# Reshaping a minibinder's interface with a Phaeodactylibacter glyoxalase

Target, a glyoxalase from Phaeodactylibacter (possibly a single domain): MTDDQKISIRPEVLTKDIESTPAEHFQNATLRPVLKLQNELLQAVFLHMMDKRKVSFRQQSPQDQAAQIKHSLSKDKRLRFQLLGVVIGQFTTAEYTEFLALEQEAVRRIFTMMAQRLKDGLIKTT

Starting binder, 92 residues: HSSEEIEEEIEELEEIFEELKELLIELHKARKEGDEEAAEEVKEKLREVIEKVEDEIARELLEELLEEPNPSEALMNLQDIYYLQLDKIRDQ

In silico complex, binder last:
Amino acid sequence: MTDDQKISIRPEVLTKDIESTPAEHFQNATLRPVLKLQNELLQAVFLHMMDKRKVSFRQQSPQDQAAQIKHSLSKDKRLRFQLLGVVIGQFTTAEYTEFLALEQEAVRRIFTMMAQRLKDGLIKTT
Amino acid sequence: HSSEEIEEEIEELEEIFEELKELLIELHKARKEGDEEAAEEVKEKLREVIEKVEDEIARELLEELLEEPNPSEALMNLQDIYYLQLDKIRDQ
């Protein structure tokens, strides 16, 4: 799949670009479209890991579910590598170069945005 | 949903989130100045505006945002929450 073809399959997102830092640009131009594209897969990977860890995630209170997402995304190295791979695997080569220039800041943003999406998609509502 | 109803929802969301952004900037200004009384007053105003957001999970994410000490991170997180809500309106 060419880099142009990778971009073409991404969902549309609103980007009202004001002047932004490189990290803000990467977040809006790359991370948001990719995370939206991968949303269902990211949820599936997370839920499977909860099963593997014998965590009764579905039976937890909403507060405990939020804490579990935060804990797992910060402490579970296998889960982190799998989730990060799902995201980076959708980058173009140019986007990967941008990612490397930001490195730890970009990784932190990825997991912050991912945690928000997992909470939004998986936490019980009334 | 008609396109007119969707546009109204988006406009309402934008108004709420612009107010949140202005108040969040005020909050971090008060924190930078060490004015804890002013910071607490702005947090109460923020909580009032957060209650206008119908989505329960979005409200929880916004409440967590109030405790973020880094203003650039807080503003980036606010933007992410806004776009999550916007996606929901469009995908209905």

The site is mostly helical and rich in positive charge. Binder helix 4 runs past target R108, R109, R32, R117 and K36, and also meets nonpolar M113 and L14. Binder helix 3 lies against target Q116, K119 and D120. Nothing here is measured: all structures and effects come from a prediction model.

Each candidate is made from the running best and compared with it, beginning with the starting binder.

## Helix 4 and the target's basic face

In terms of predicted binding, E56->Q/L61->E/Y83->F/D87->Q is a large step backward. The model cannot place this candidate reliably. Neutral Q87 cannot keep the aspartate's salt bridges to target K36 and R117, and E61 puts a charge where leucine met target Q116. Either could contribute.

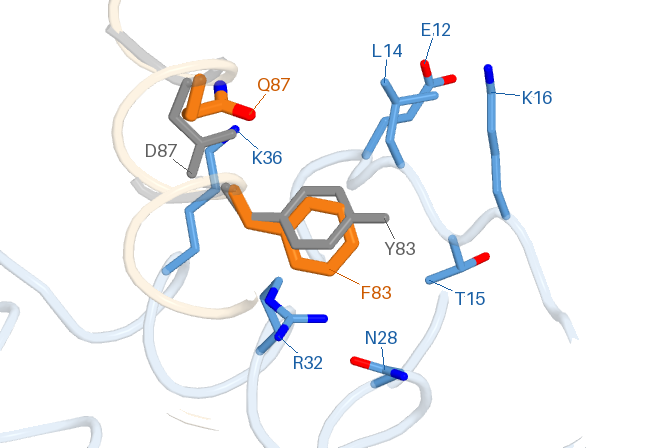
Y83->F/D87->Q overlaid on the earlier pose near target L14, R32 and K36, with old side chains gray, new ones orange and target residues blue. In every panel, a dashed line is a polar contact in that particular model; the discussion ignores those that don't recur across predictions.

The I10->L/I57->V/D80->A/Y83->F variant gains predicted affinity and becomes the running best. The pose shifts. Binder L10 reaches target L14, while V57 keeps target D120 and T125 but leaves K119 and I123. A80 gives up a hydrogen bond to target Q27 and salt bridges to R32 and R109, sitting against M113 and Q116. F83 moves from target L14 toward Q27 and M113, still touching R32. A closer nonpolar fit around the methionine may outweigh the lost charge pairs, though no change is tested alone.

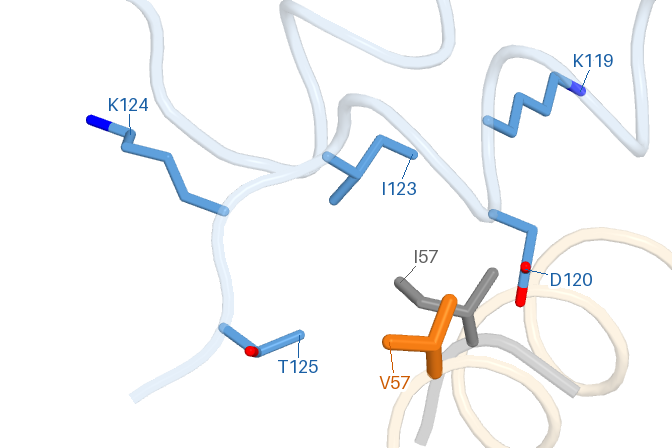
I57->V beside target K119, D120, I123 and T125.

Modelled binding after L10->I/E14->Q/S72->Y/A80->V deteriorates sharply. Binder Q14 loses the salt bridge to target K16, and Y72 trades a hydrogen bond with target R108 for bonds to E105 and R109. I10 and V80 keep their predecessors' partners, but binder F83 loses target Q27. The larger side chains may disturb how helix 4 sits.

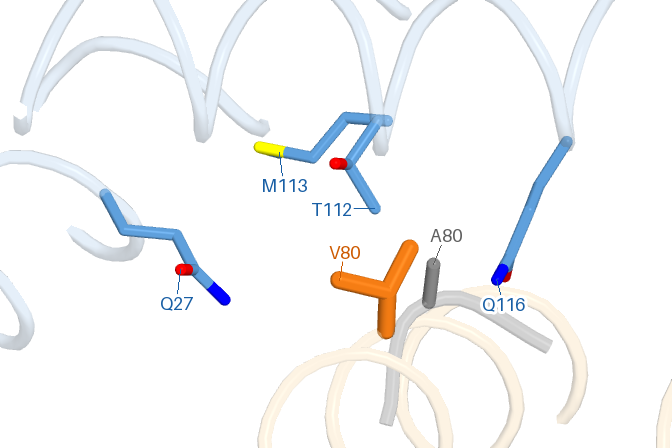
A80->V among target Q27, T112, M113 and Q116.

For predicted binding, L61->F/E64->D/I81->A/D87->E is a major setback, with no dependable bound structure. Both acid swaps preserve charge but alter reach, which could strain binder 64's salt bridge to target K119 and binder 87's to R32 and R117. F61 also adds bulk beside target K119 and D120, while A81 offers less surface to Q116.

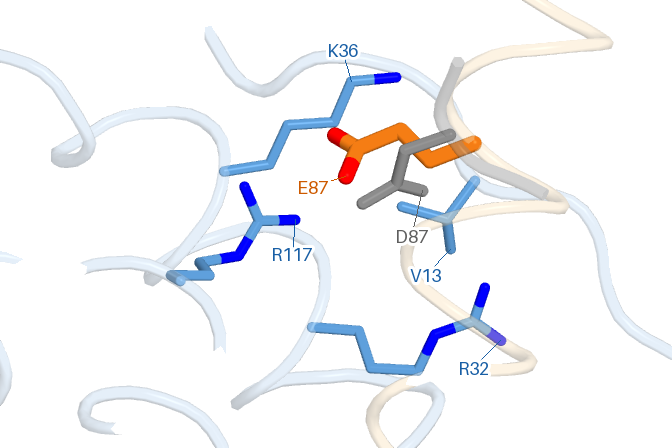
D87->E overlaid on the earlier pose, with target R32, K36 and R117.

The A80->L/L86->N/R90->S/D91->A variant loses much of its predicted affinity, and its placement is uncertain. Leucine may crowd the space alanine occupied at target M113 and Q116. The other changes remove a nonpolar partner for target L14 and the charges that paired with target E12 and K36.

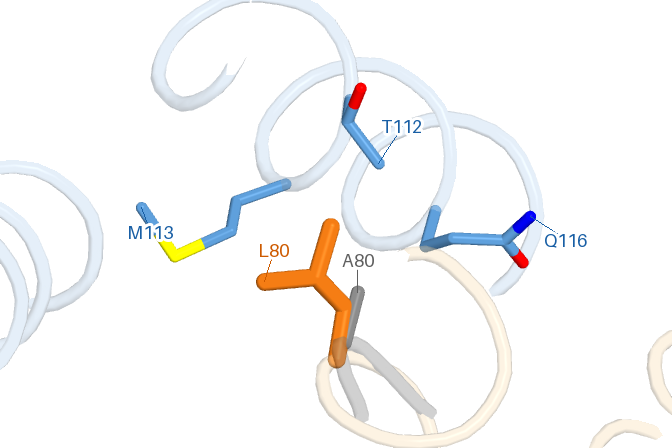
A80->L overlaid on the earlier pose, facing target T112, M113 and Q116.

## The flanks and middle of the site

Computed binding after V57->Q/R90->N remains comparable, so the running best stays. Binder Q57, in place of a valine touching target D120 and T125, hydrogen-bonds to the backbone of K119, D120 and I123. N90 exchanges a salt bridge with target E12 for a bond to its backbone and still touches L14. These outer positions seem to accept amides, unless the two effects cancel.

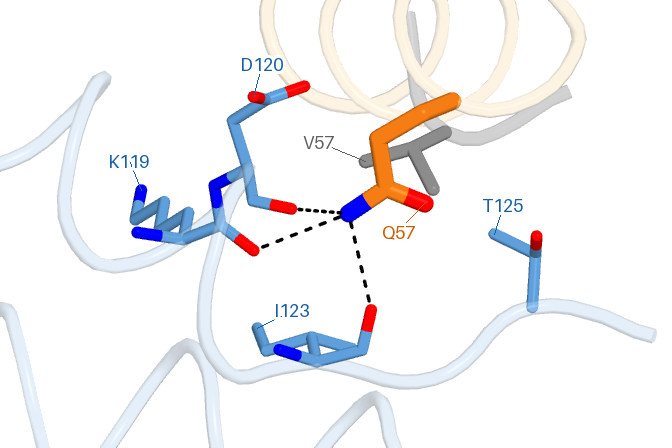
V57->Q alongside target K119, D120, I123 and T125.

In terms of predicted binding, M76->E/F83->W falls far behind the running best. No trustworthy complex emerges. Binder M76 lay along target R108, R109 and T112. Glutamate complements the arginines' charge, but may be a poor substitute against their hydrocarbon stems. Tryptophan may also be too large between target Q27, R32 and M113.

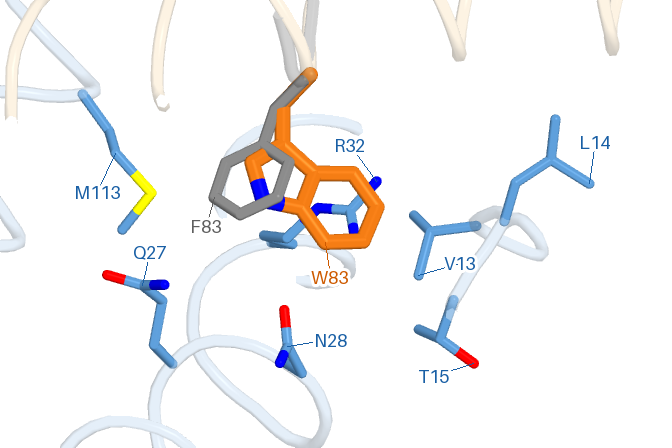
F83->W overlaid on the earlier pose, with target Q27, R32 and M113.

The V57->P/S72->A variant is expected to lose affinity heavily, and the model finds no convincing way to dock it. Alanine lacks the hydroxyl that serine could offer target R108. Proline restricts the backbone and may distort helix 3 where valine met target D120 and T125.

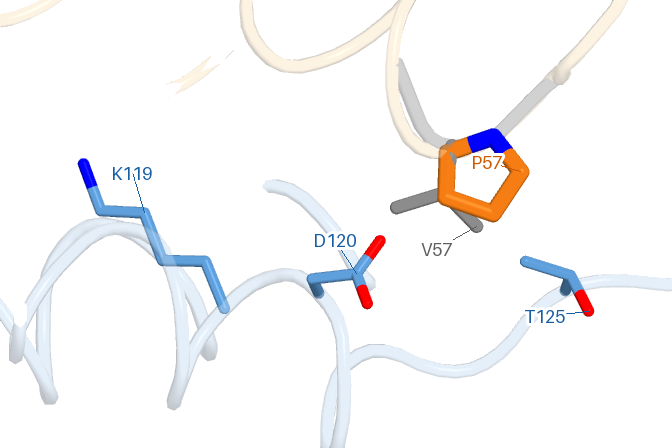
V57->P overlaid on the earlier pose near target K119, D120 and T125.

Predicted binding after E60->S/M76->D/N77->S/L84->V worsens greatly, leaving the pose unresolved. Binder E60 only grazed the target, but the other changes shorten central side chains: M76 at target R108, R109 and T112, N77 hydrogen-bonded to Q116, and L84 against Q116, R117 and D120. An acid again replaces methionine, a possible shared cause.

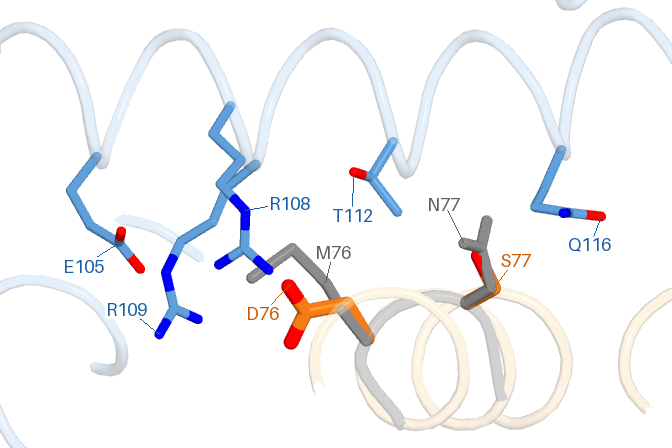
M76->D/N77->S overlaid on the earlier pose, with target R108, R109, T112 and Q116.

By the model's estimate of binding, E68->D/Q79->Y/F83->E/D91->E is a long step backward. Its docking is unreliable. E83 puts a charge where an aromatic ring met target M113, and Y79 replaces the glutamine bonded to target Q27. The acid swaps could also upset salt bridges from binder 68 to target K70 and binder 91 to K36.

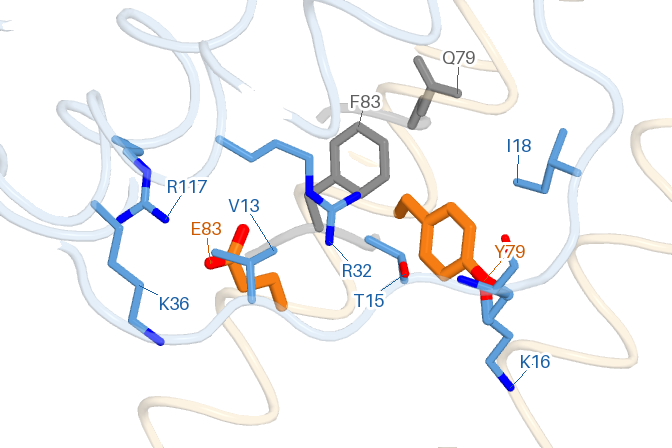
F83->E/Q79->Y with target V13, K16, R32, K36 and R117.

The E60->K/E64->A/Q79->L/L86->A variant suffers a steep loss of predicted affinity and has no well-defined pose. A64 cannot form the salt bridge to target K119, L79 cannot make the side-chain hydrogen bond to Q27, and A86 offers less surface to L14. K60 adds positive charge near an already basic site.

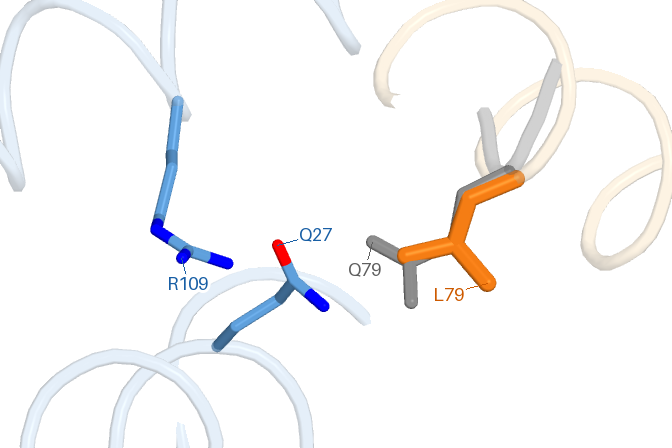
Q79->L overlaid on the earlier pose beside target Q27 and R109.

Modelled binding after E56->D/E64->D/M76->K/R90->E deteriorates markedly. Binder K76 now sits near positive target R108, and E90 near negative target E12, so repulsion probably replaces favorable contacts at both. The shorter D64 loses target K119, while D56 remains peripheral.

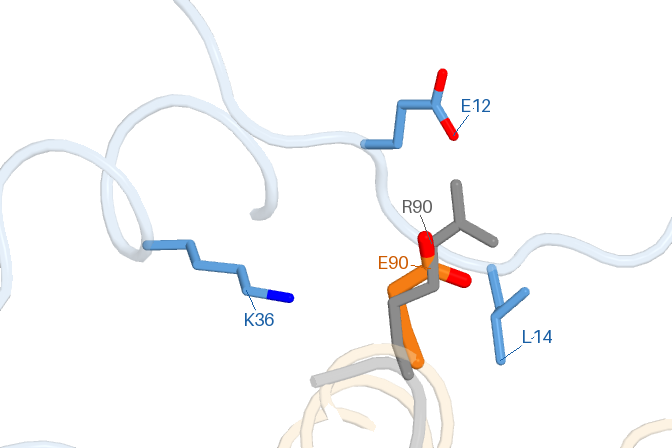
R90->E with target E12, L14 and K36.

In terms of expected binding, M76->N/K88->H is far below the running best. The complex cannot be modelled with confidence. Asparagine offers little nonpolar surface to target R108, R109 and T112, and mostly neutral histidine is a poor replacement for lysine's salt bridge to target D120. Acidic, basic and neutral polar replacements for binder M76 have all accompanied losses, suggesting that its nonpolar chain matters.

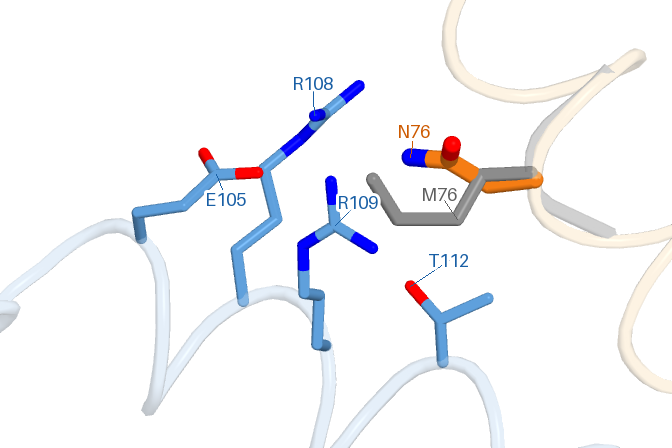
M76->N overlaid on the earlier pose, with target E105, R108, R109 and T112.

## Around target Q116, D120 and M113

The L61->S/I81->V variant gains substantial predicted affinity and becomes the running best. Binder L61 rested against target K119 and D120, whereas S61 hydrogen-bonds to Q116. V81 keeps isoleucine's contact with that glutamine. Nearby, binder N77 exchanges its bond to target Q116 for contact with T112, and V57 moves to K119 and I123. Modest trimming may let the helices settle, with a small hydroxyl suiting this polar patch better than the glutamate or phenylalanine tried earlier. The two changes' contributions cannot be separated.

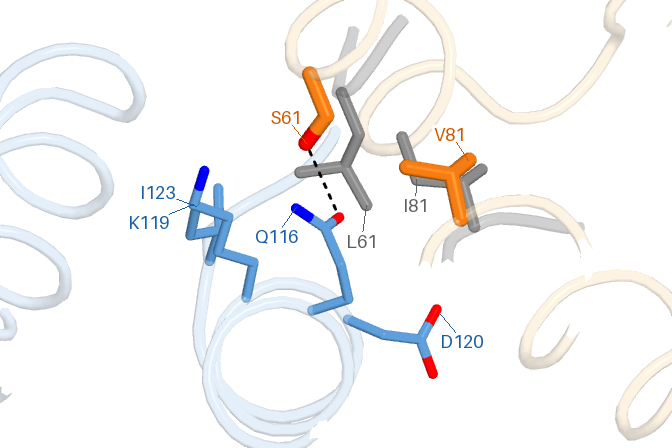
L61->S/I81->V near target Q116, K119, D120 and I123.

Computed binding after A80->D/R90->Q drops sharply. Binder D80 gains a salt bridge to target R109 and a hydrogen bond to T112, yet binder F83 loses target M113 and N77 loses T112. Q90 keeps target L14 but gives up the E12 salt bridge. Since an amide was tolerated at 90 before, aspartate is the likelier cause: its new bonds may not repay the cost of crowding a charge against methionine.

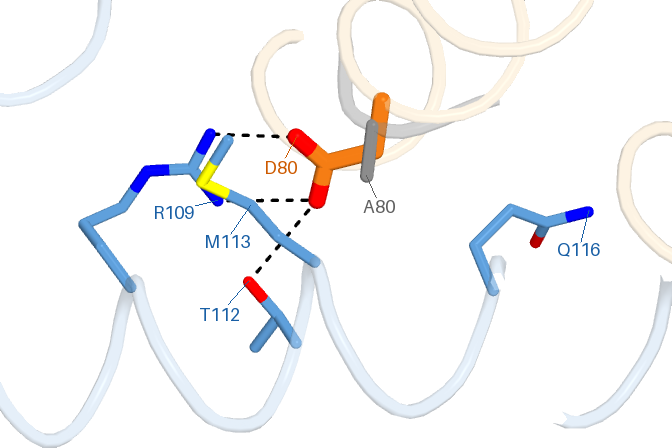
A80->D facing target R109, T112, M113 and Q116.

For predicted binding, D55->E/K88->H is a large step back from the running best. Binder E55 escapes aspartate's like-charge encounter with target D120 but finds no lasting partner. H88 reduces the salt bridge with D120 to a hydrogen bond, and binder contacts with target I123, T112 and Q27 also lapse. Both candidates containing H88 fare poorly, which points toward lysine here.

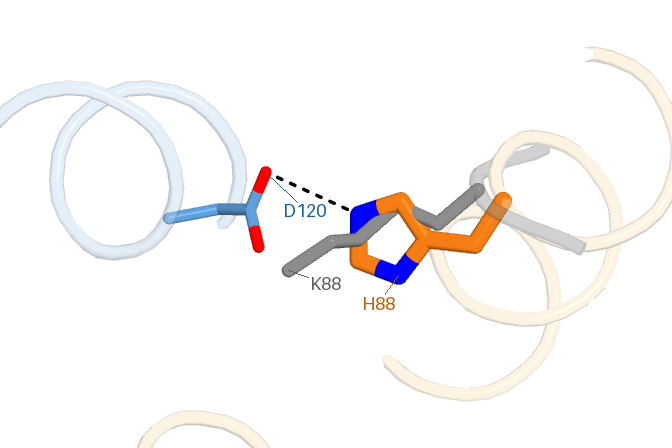
K88->H opposite target D120.

The L84->V/R90->A variant is predicted to gain affinity and becomes the running best. Binder V84 keeps leucine's partners, target Q116, R117 and D120. A90 still touches target L14 but loses the E12 salt bridge, which appears dispensable. The contacts do not explain the gain. V84 also appeared in a poor candidate, a reminder that one change cannot be judged from its group's result.

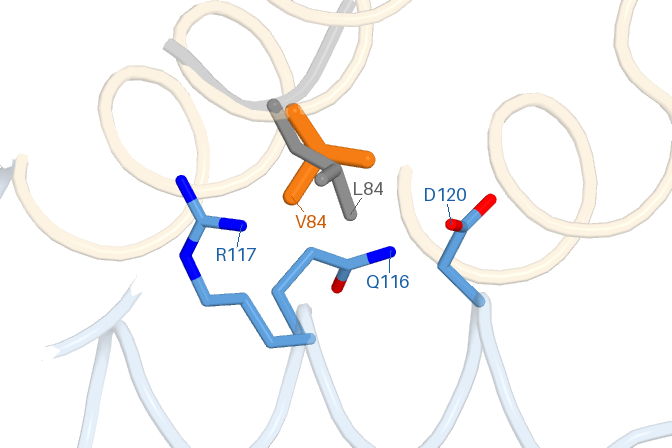
L84->V against target Q116, R117 and D120.

Modelled binding after A80->V/D91->E deteriorates severely. Binder E91 preserves the salt bridge to target K36, and V80 adds Q116 to alanine's contacts with target T112 and M113. However, binder S72 loses its hydrogen bond to target R108, N77 loses T112 and F83 loses M113. Valine may wedge helix 4 away, consistent with the other enlargements of A80, though E91 is not ruled out.

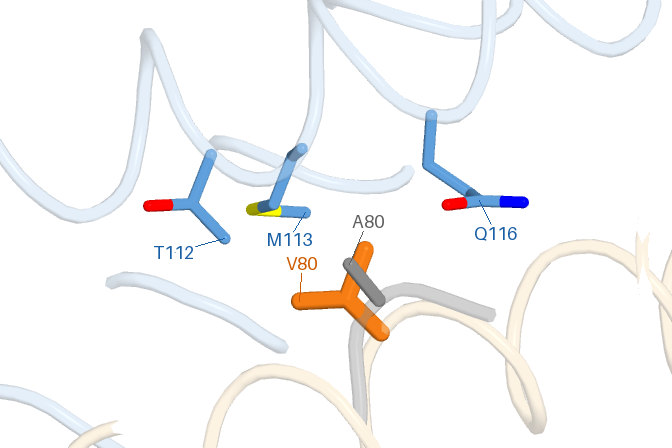
A80->V with target T112, M113 and Q116.

## The interface as a whole

The overall best carries I10->L/I57->V/L61->S/D80->A/I81->V/Y83->F/L84->V/R90->A. It has a confidently modelled interface and is predicted to bind far better than the starting binder.

Final binder: HSSEEIEEELEELEEIFEELKELLIELHKARKEGDEEAAEEVKEKLREVIEKVEDEVARESLEELLEEPNPSEALMNLQAVYFVQLDKIADQ

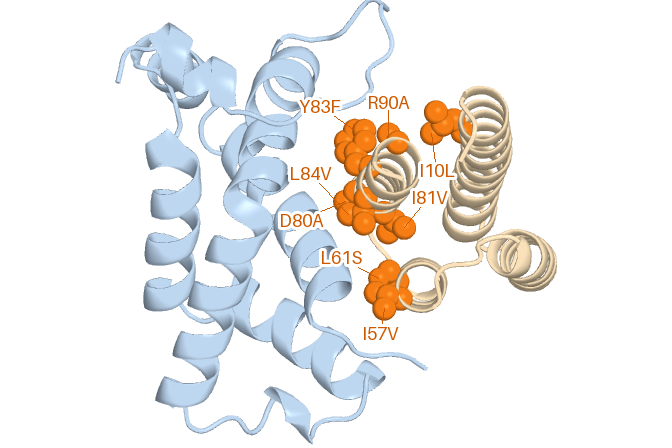
The final complex, with the target pale blue, the binder pale orange and side chains that differ from the start as orange spheres.

Because changes came in groups, preferences at single positions are inferences. The predictions favor a compact, nonpolar center on binder helix 4: alanine at 80 against target T112 and M113, phenylalanine at 83 between Q27, R32 and M113, and methionine at 76 along R108, R109 and T112. Around target Q116 they favor modest side chains, with binder V81 and V84 for contact and S61 for a hydrogen bond.

Around this center, they favor keeping the polar partners. Binder D87 pairs with target R32, K36 and R117, D91 with K36, E64 with K119, E14 with K16, and K88 with D120. Binder S72 and E73 engage target R108, and Q79 bonds to Q27. Binder L10, L86 and A90 supply nonpolar contact with target L14, and positions 57 and 90 allow some variety.

The predictions argue against anything larger than alanine at binder 80, polar replacements at 76, a bulkier or charged residue at 83, histidine at 88, and new like-charge pairs. Even swaps between aspartate and glutamate deserve caution. On this charged target, an extra salt bridge appears to be worth less than a close fit at the center.